User: The target is a nuclear transport factor 2 family protein from Bacteroidales.

Target sequence: MQEIQDKMALRELVDHFSNLSDEKKVAEQMELFTDDAEVVSISGEQVFTSKGKKEIGDAFRNFLALFHTVYHINGQHTATINGDTATGIYYCQVVLIGNQDGKNIGNFSGVRYNDEYVKTDGKWFIKKRTSHFMYTDIREVK

Starting binder: QLKYTAQDVFKIAASLSDDTDYDFVLEIKDYYIENRKDLIDDIMYTFMLLMFERWLKILEEAQQ

In silico complex, binder last:
């Protein structure tokens, strides 16, 4: 059934994306986006947007470089397929650990993603991703 | 009456590179700290401040 295959492919897409983040393989992550993709981050009432692979890539590179440890655990993912387009919602627990003033500081965030996907030549890509930071806990770690 | 909006500061922080002027990065960092209340930021404030601090160190070391 094509719908089951599409849902499995979308699950693999978002899990692969998170694996690439943890490895800081930003150039490879950009290949998972459409050329005109948009990444939106929501923080309180503020909305921050990056458009296109160059802006998104620059943002990811500068952000991920802050941390020596990037650790994503993806949770539930639900997708709605409409031919060659789809939307998805998934949750992620992310840990970002870096050195700040000689201390090892961990940022523990719960994030919900709202994704829009397109299928081109049988392959799914992320067209838009909106990140909702649900909570963040910051503490020193070993 | 903000010289830079929160979106402006985000775009600047995201685009930092070894071509960025040290004094400009310092100006933006100081502006961001001084205008925190008016920029209405939470999680993103911390991350952007860390990005500015990281690049200030990189650019300063490149001058040696």
């Amino acid at each position: 059934m094509q719908e089951i295959q599409d849902k499995m492919a979308l699950r693999e897409l978002v899990d692969h994306f998170s694996n690439l983040s943890d490895e800081k393989k930003v150039a490879e992550q950009m290949e998972l986006f459409t050329d005109d993709a948009e990444v939106v981050s929501i923080s309180g009432e503020q909305v921050f947007t990056s458009k296109g692979k160059k802006e998104i890539g620059d943002a990811f590179r500068n952000f991920l470089a802050l941390f020596h440890t990037v650790y994503h655990i993806n949770g539930q993912h639900t997708a709605t397929i409409n031919g060659d387009t789809a939307t998805g919602i998934y949750y992620c627990q992310v840990v970002l650990i870096g050195n700040q003033d000689g201390k090892n500081i961990g940022n523990f965030s719960g994030v919900r993603y709202n994704d829009e996907y397109v299928k081109t030549d049988g392959k799914w890509f992320i067209k838009k991703r909106t990140s909702h930071f649900m909570y963040t806990d910051i503490r020193e770690v070993k | 009456q903000l010289k830079y909006t929160a979106q402006d500061v985000f775009k600047i922080a995201a685009s930092l590179s070894d071509d960025t002027d040290y004094d400009f990065v310092l100006e933006i960092k100081d502006y961001y700290i001084e205008n925190r209340k008016d920029l209405i930021d939470d999680i993103m404030y911390t991350f952007m401040l860390l990005m500015f601090e990281r690049w200030l160190k990189i650019l300063e070391e490149a001058q040696q």

Advisor: All structures and effects on binding discussed here are computed, not measured.

User: What does F10->K + A13->I do in the binder's first helix?

Advisor: This variant ranks far lower, with no reliable binding pose. Binder F10 originally rests against target F48, while A13 only grazes target N62. Trading an aromatic contact for a charge is the likelier problem, though the substitutions are not tested separately.

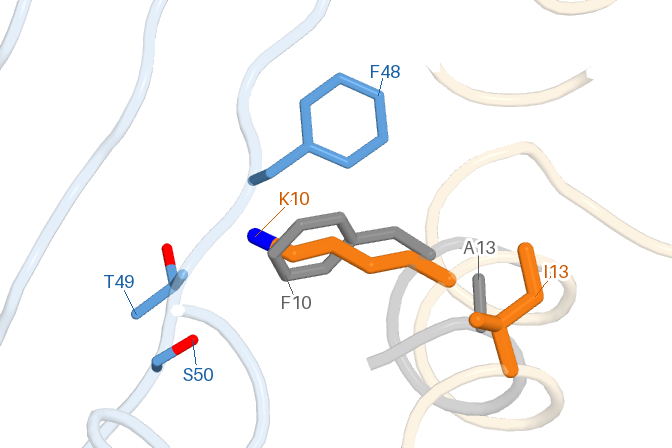
F10->K + A13->I near target F48, T49 and S50, with old side chains in gray, new ones in orange and target residues in blue. Each close-up shows one of several predicted models, with close polar atoms joined by dashes; some don't hold up in repeat predictions, and the text doesn't count them.

User: What about Q7->H + A13->E, in the same helix?

Advisor: The pair is expected to reduce affinity sharply, and the binder's placement becomes uncertain. Binder Q7 hydrogen-bonds to the backbone of target T49, which a more rigid histidine may not reach. The new charge at position 13 could also contribute.

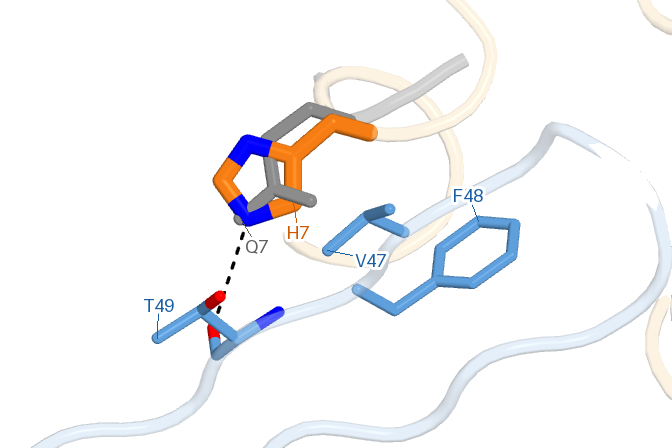
Q7->H beside target V47, F48 and T49.

User: And A14->S + D41->N, in the first helix and the loop before the third?

Advisor: The variant ranks higher and becomes the parent sequence. Binder S14 keeps alanine's contact with target A59 and its backbone hydrogen bond to target N62. Binder position 41 loses its charge and brushes target Q46 instead of S43. These small shifts do not explain the gain.

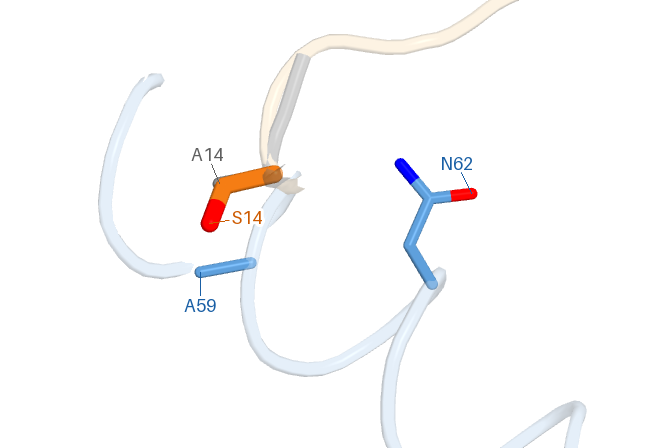
A14->S with target A59 and N62.

User: How does I40->V + I43->F + L50->A fare, in that loop and the third helix?

Advisor: It ranks about the same, so the parent sequence stays. Binder F43 reaches target F133 as well as T136, and binder N41 gains a backbone hydrogen bond to target Q46. The shorter A50 keeps target L66 but loses Q100, and V40, like isoleucine, hardly meets target Q46. Gains and losses may cancel.

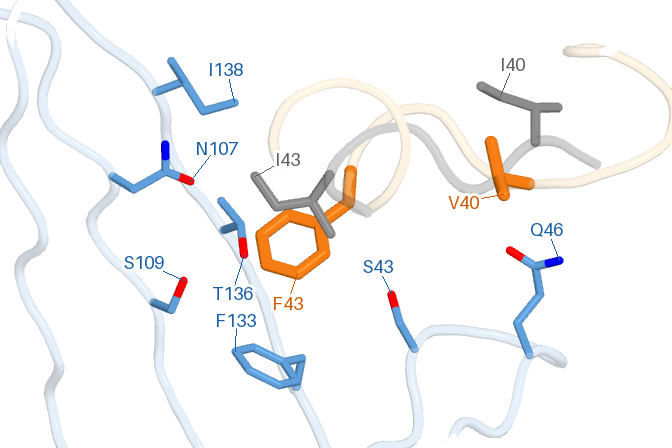
I43->F + I40->V with target S43, Q46, F133 and T136.

User: What happens with S14->E + M51->L, in the first and third helices?

Advisor: The modelled interface deteriorates greatly. Binder E14 adds a hydrogen bond to target S50, but its negative charge lies close to target E55. Binder L51 keeps target N62 and L66 while losing methionine's contact with F63. Charge repulsion and the shorter reach of leucine are both plausible causes.

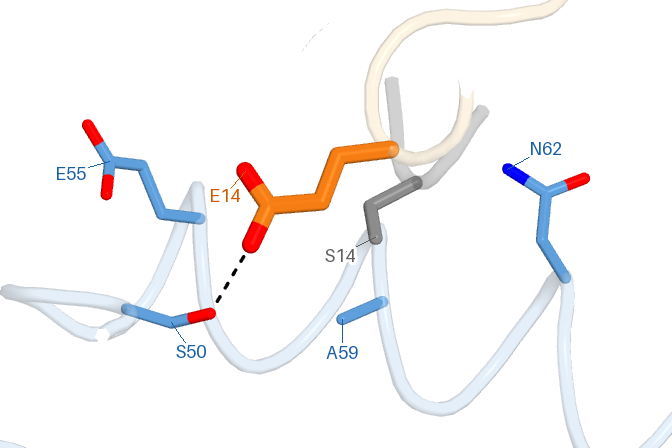
S14->E among target S50, E55, A59 and N62.

User: In those same helices, what about K11->Q + F47->I + W55->N?

Advisor: This is expected to be a weaker binder. Q11 gives up the salt bridge to target E55, and I47 retains target F63 and F67 but not N107. Binder N55 still hydrogen-bonds to target N62. Elsewhere, binder L16 and M51 lose target N62 and F63, respectively, and new contacts from binder Q7, S15 and Y32 apparently do not compensate.

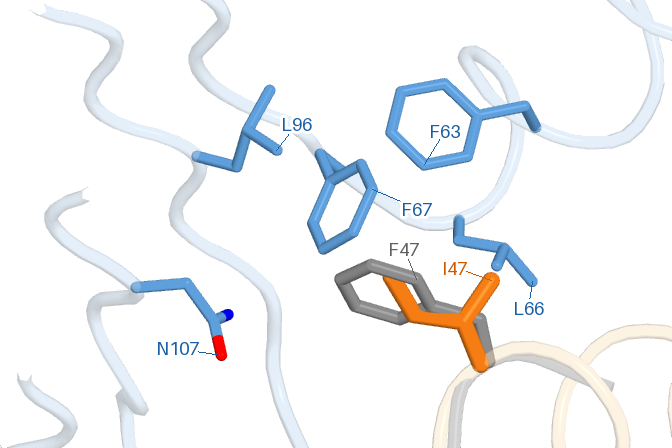
F47->I near target F63, F67 and N107.

User: And K11->L + M44->F, again in the first and third helices?

Advisor: The pair is expected to enhance affinity greatly, and both substitutions enter the parent sequence. Where binder M44 meets only target F48, the F44 ring spreads across target S41, I42, S43, Q46, F48 and F133, all in strands. Binder L39 and D42 also pick up target Q46. L11 only skims target T49 and E55, so the salt bridge appears dispensable. The new contacts make F44 tempting to credit, but either substitution could drive the gain.

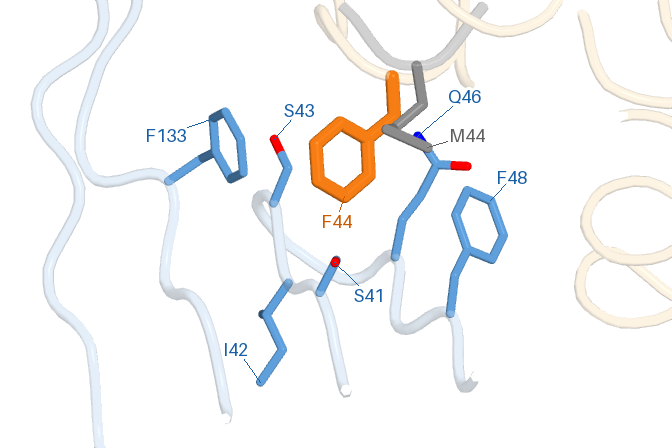
M44->F against target S41, I42, S43, Q46, F48 and F133.

User: What does L11->K + I43->F do from there?

Advisor: It is computed to be strongly unfavorable. Binder K11 restores the salt bridge to target E55, and F43 trades target I138 for S43 and F133 while keeping T136. Nearby, binder I40 gains packing, but D42 loses its hydrogen bonds to target S43 and Q46. The lysine, the altered loop contacts or both may be responsible. Exposed salt bridges often add little, because both charges are already well solvated by water.

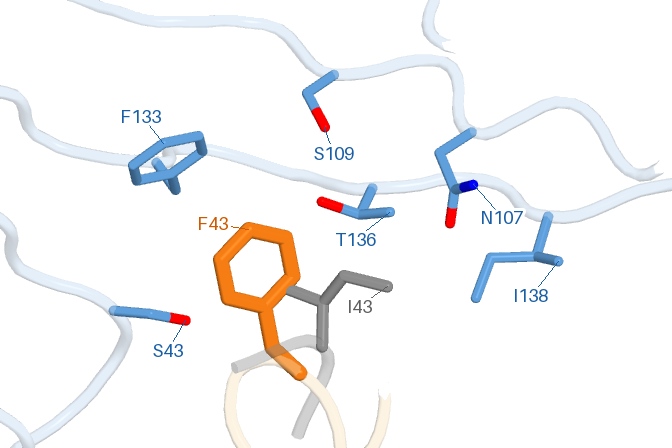
I43->F with target S43, F133, T136 and I138.

User: How about F44->M + L50->M, both in the third helix?

Advisor: Predicted affinity is essentially unchanged, and the parent sequence is kept. Binder M44 falls back to touching target F48 alone, while M50 holds target L66 and swaps Q100 for F67. Either M50 offsets the missing ring, or F44 matters less than its contacts suggest and L11 accounts for much of the earlier gain.

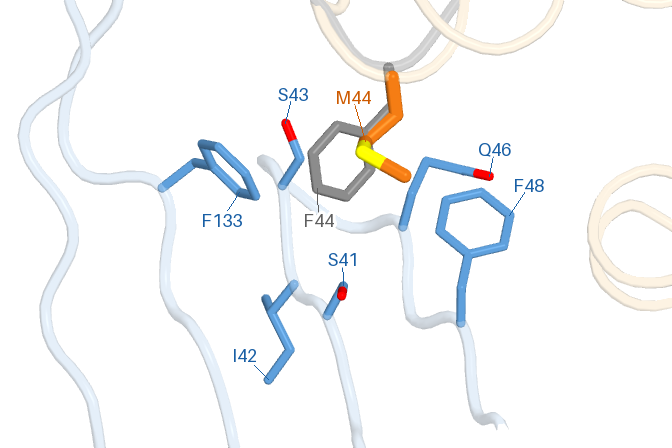
F44->M beside target S41, I42, S43, Q46, F48 and F133.

User: What about the neighboring pair L50->F + M51->Q?

Advisor: That variant ranks much lower. Binder F50 meets the same target residues as leucine, L66 and Q100. Q51 hydrogen-bonds to target N62 but gives up the packing against L66, and binder L16 and I43 lose their previous contacts. A polar amide probably suits this largely hydrophobic patch poorly, although the bulk of F50 may also shift the fit.

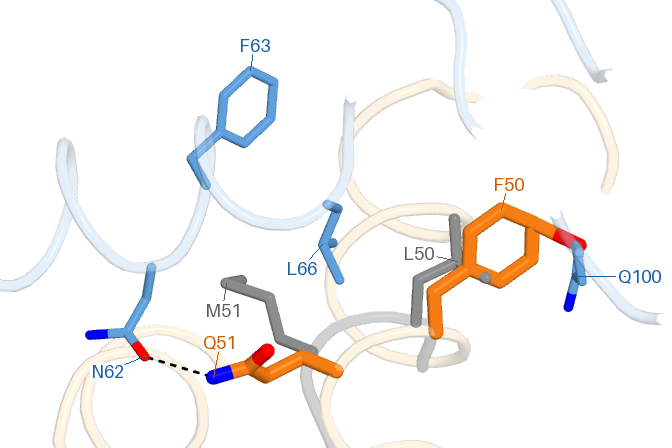
M51->Q + L50->F with target N62, F63, L66 and Q100.

User: Back in the first helix, what comes of Q7->T + A13->N?

Advisor: A much weaker binder is expected. T7, presumably too short, loses the hydrogen bond to the backbone of target T49. Binder N13 forms hydrogen bonds with target N62, but the backbones of binder S14 and L16 lose theirs to that residue. The new bonds seem to displace existing ones.

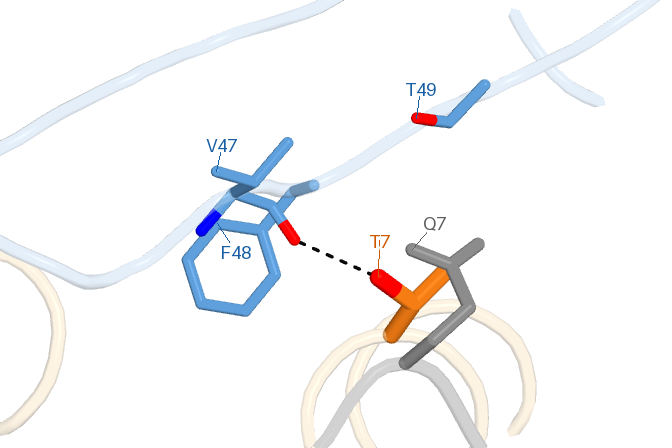
Q7->T next to target V47, F48 and T49.

User: And F10->Y + I43->T?

Advisor: The pair is computed to be roughly neutral and is not carried forward. Binder Y10 keeps a ring against target F48 and adds a hydrogen bond to target S50. The smaller T43 retains target T136 but not I138, and binder D42 loses its bond to target S43. Tyrosine seems tolerated, though any benefit could be masked.

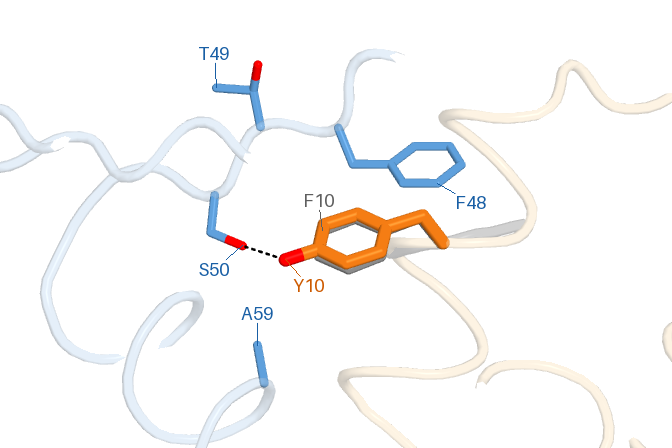
F10->Y with target F48, T49, S50 and A59.

User: What does Y32->L + I40->V + I43->F do, across the second helix, loop and third helix?

Advisor: The modelled interface improves, making this the parent sequence. Binder L32 has no stable target contact, V40 now nestles against target Q46 and F48, and F43 covers target S43, F133 and T136. Binder D42 loses its hydrogen bonds, but the L39 and N41 backbones bond to target Q46, and N41 also bonds to the target S43 backbone. Both variants that tolerate I43->F include V40, so the smaller loop residue may help accommodate the ring, though other substitutions confound the comparison.

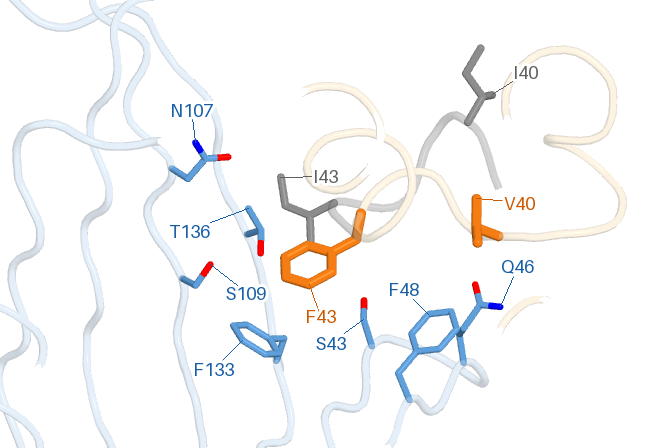
I43->F + I40->V among target S43, Q46, F48, F133 and T136.

User: What is the effect of F43->Q + F47->S in the third helix?

Advisor: They are expected to reduce affinity severely, and no dependable pose emerges. In the parent sequence, F43 lies on target S43, F133 and T136, and F47 on target F63, F67 and N107. Polar replacements probably leave these aromatic patches poorly covered.

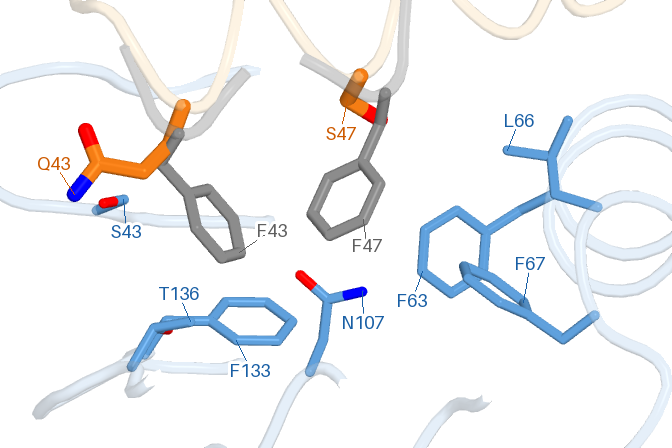
F43->Q + F47->S laid onto the parent sequence's pose, near target S43, F63, F67, N107, F133 and T136.

User: How does Q7->K + L39->I fare, in the first and second helices?

Advisor: It ranks far lower, and the binder cannot be placed with confidence. Lysine may fail to reproduce the bond from binder Q7 to the target T49 backbone. Binder L39 bonds to target Q46 through its own backbone, which isoleucine, branching close to the main chain, could distort.

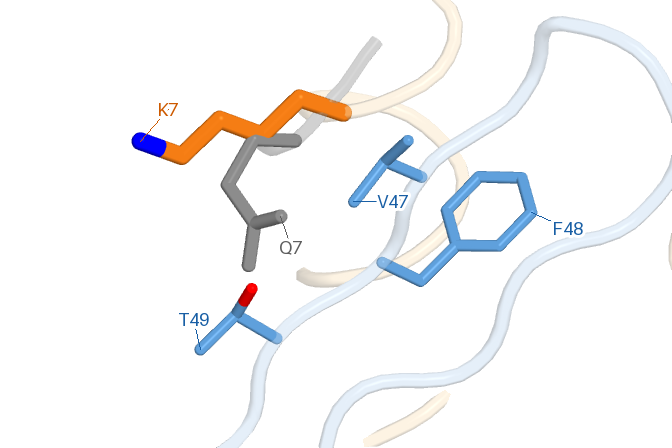
Q7->K alongside target V47, F48 and T49.

User: What about A13->L + L16->Q + F44->D?

Advisor: This combination is computed to be highly unfavorable, with no trustworthy pose. Binder D44 would put a charge where the ring covers the target strands around I42 and F48, probably at a high cost in lost hydration. Binder A13 and the loop residue L16 both adjoin target N62, so their replacement may matter too.

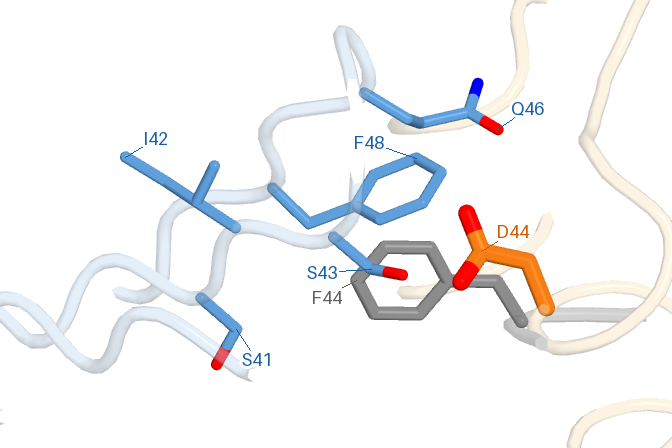
F44->D laid onto the parent sequence's pose, with target S41, I42, S43, Q46 and F48.

User: And Q7->W + S14->Y + F44->P?

Advisor: It is expected to be a far weaker binder, and its position on the target is unresolved. Proline removes the ring at binder position 44 and may disturb the third helix. Large aromatics at binder positions 7 and 14 could also crowd target T49 and A59.

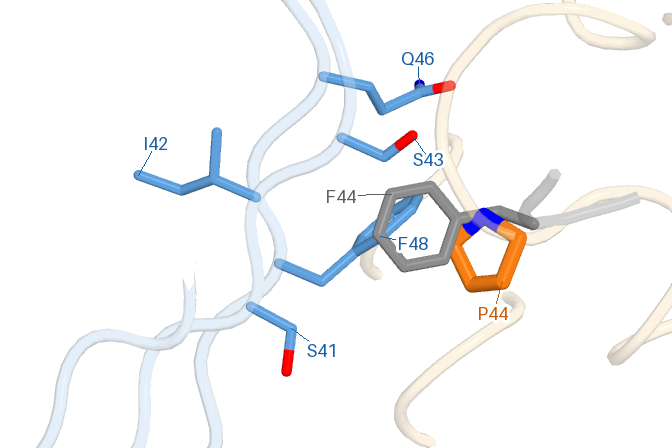
F44->P overlaid on the parent sequence's pose, beside target S41, I42, S43, Q46 and F48.

User: What does F47->Q + M51->L + R54->S do along the third helix?

Advisor: The variant ranks lower. Binder Q47 keeps target F63 but loses F67 and N107, L51 loses target F63, and S54 scarcely reaches target L66, where arginine rests. The loss probably reflects thinner packing along this face.

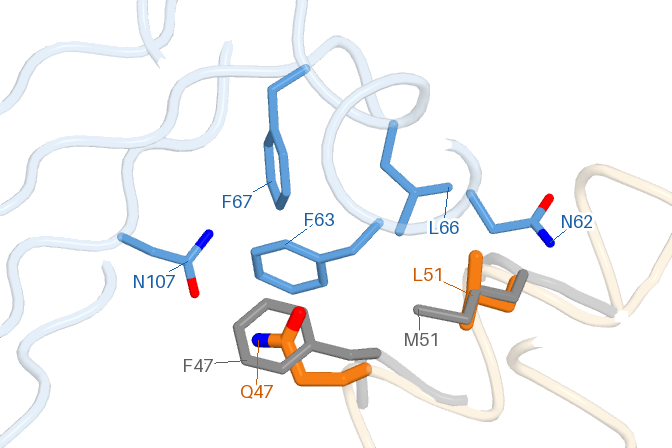
M51->L + F47->Q with target N62, F63, L66, F67 and N107.

User: Which design comes out best overall?

Advisor: The one carrying K11->L + A14->S + Y32->L + I40->V + D41->N + I43->F + M44->F. It ranks far higher than the start, and its interface is confidently predicted.

Final binder: QLKYTAQDVFLIASSLSDDTDYDFVLEIKDYLIENRKDLVNDFFYTFMLLMFERWLKILEEAQQ

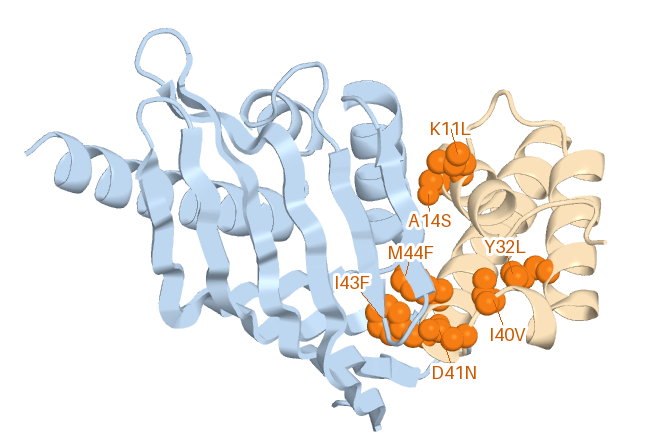
The final complex, with the target in pale blue, the binder in pale orange and side chains that differ from the start as orange spheres.

User: What does this target want from a binder?

Advisor: The predictions favor a hydrophobic face on the binder's third helix: F43 against target F133 and T136, phenylalanine or perhaps methionine at 44 over target F48, F47 against target F63 and F67, and M51 against target F63 and L66. In the preceding loop, they favor V40 alongside F43, with N41 hydrogen-bonding to target S43 and Q46.

In the binder's first helix, they favor Q7 for the target T49 backbone, an aromatic at 10 for target F48, and probably leucine over lysine at 11. A small residue suits position 14, whose backbone, like that of binder L16, bonds to target N62.

They disfavor charges at binder positions 10, 14 and 44, polar residues at 47 and 51, larger residues at 13, and proline at 44. Each preference is inferred from combined substitutions, and an added hydrogen bond or salt bridge is no guarantee of higher predicted affinity.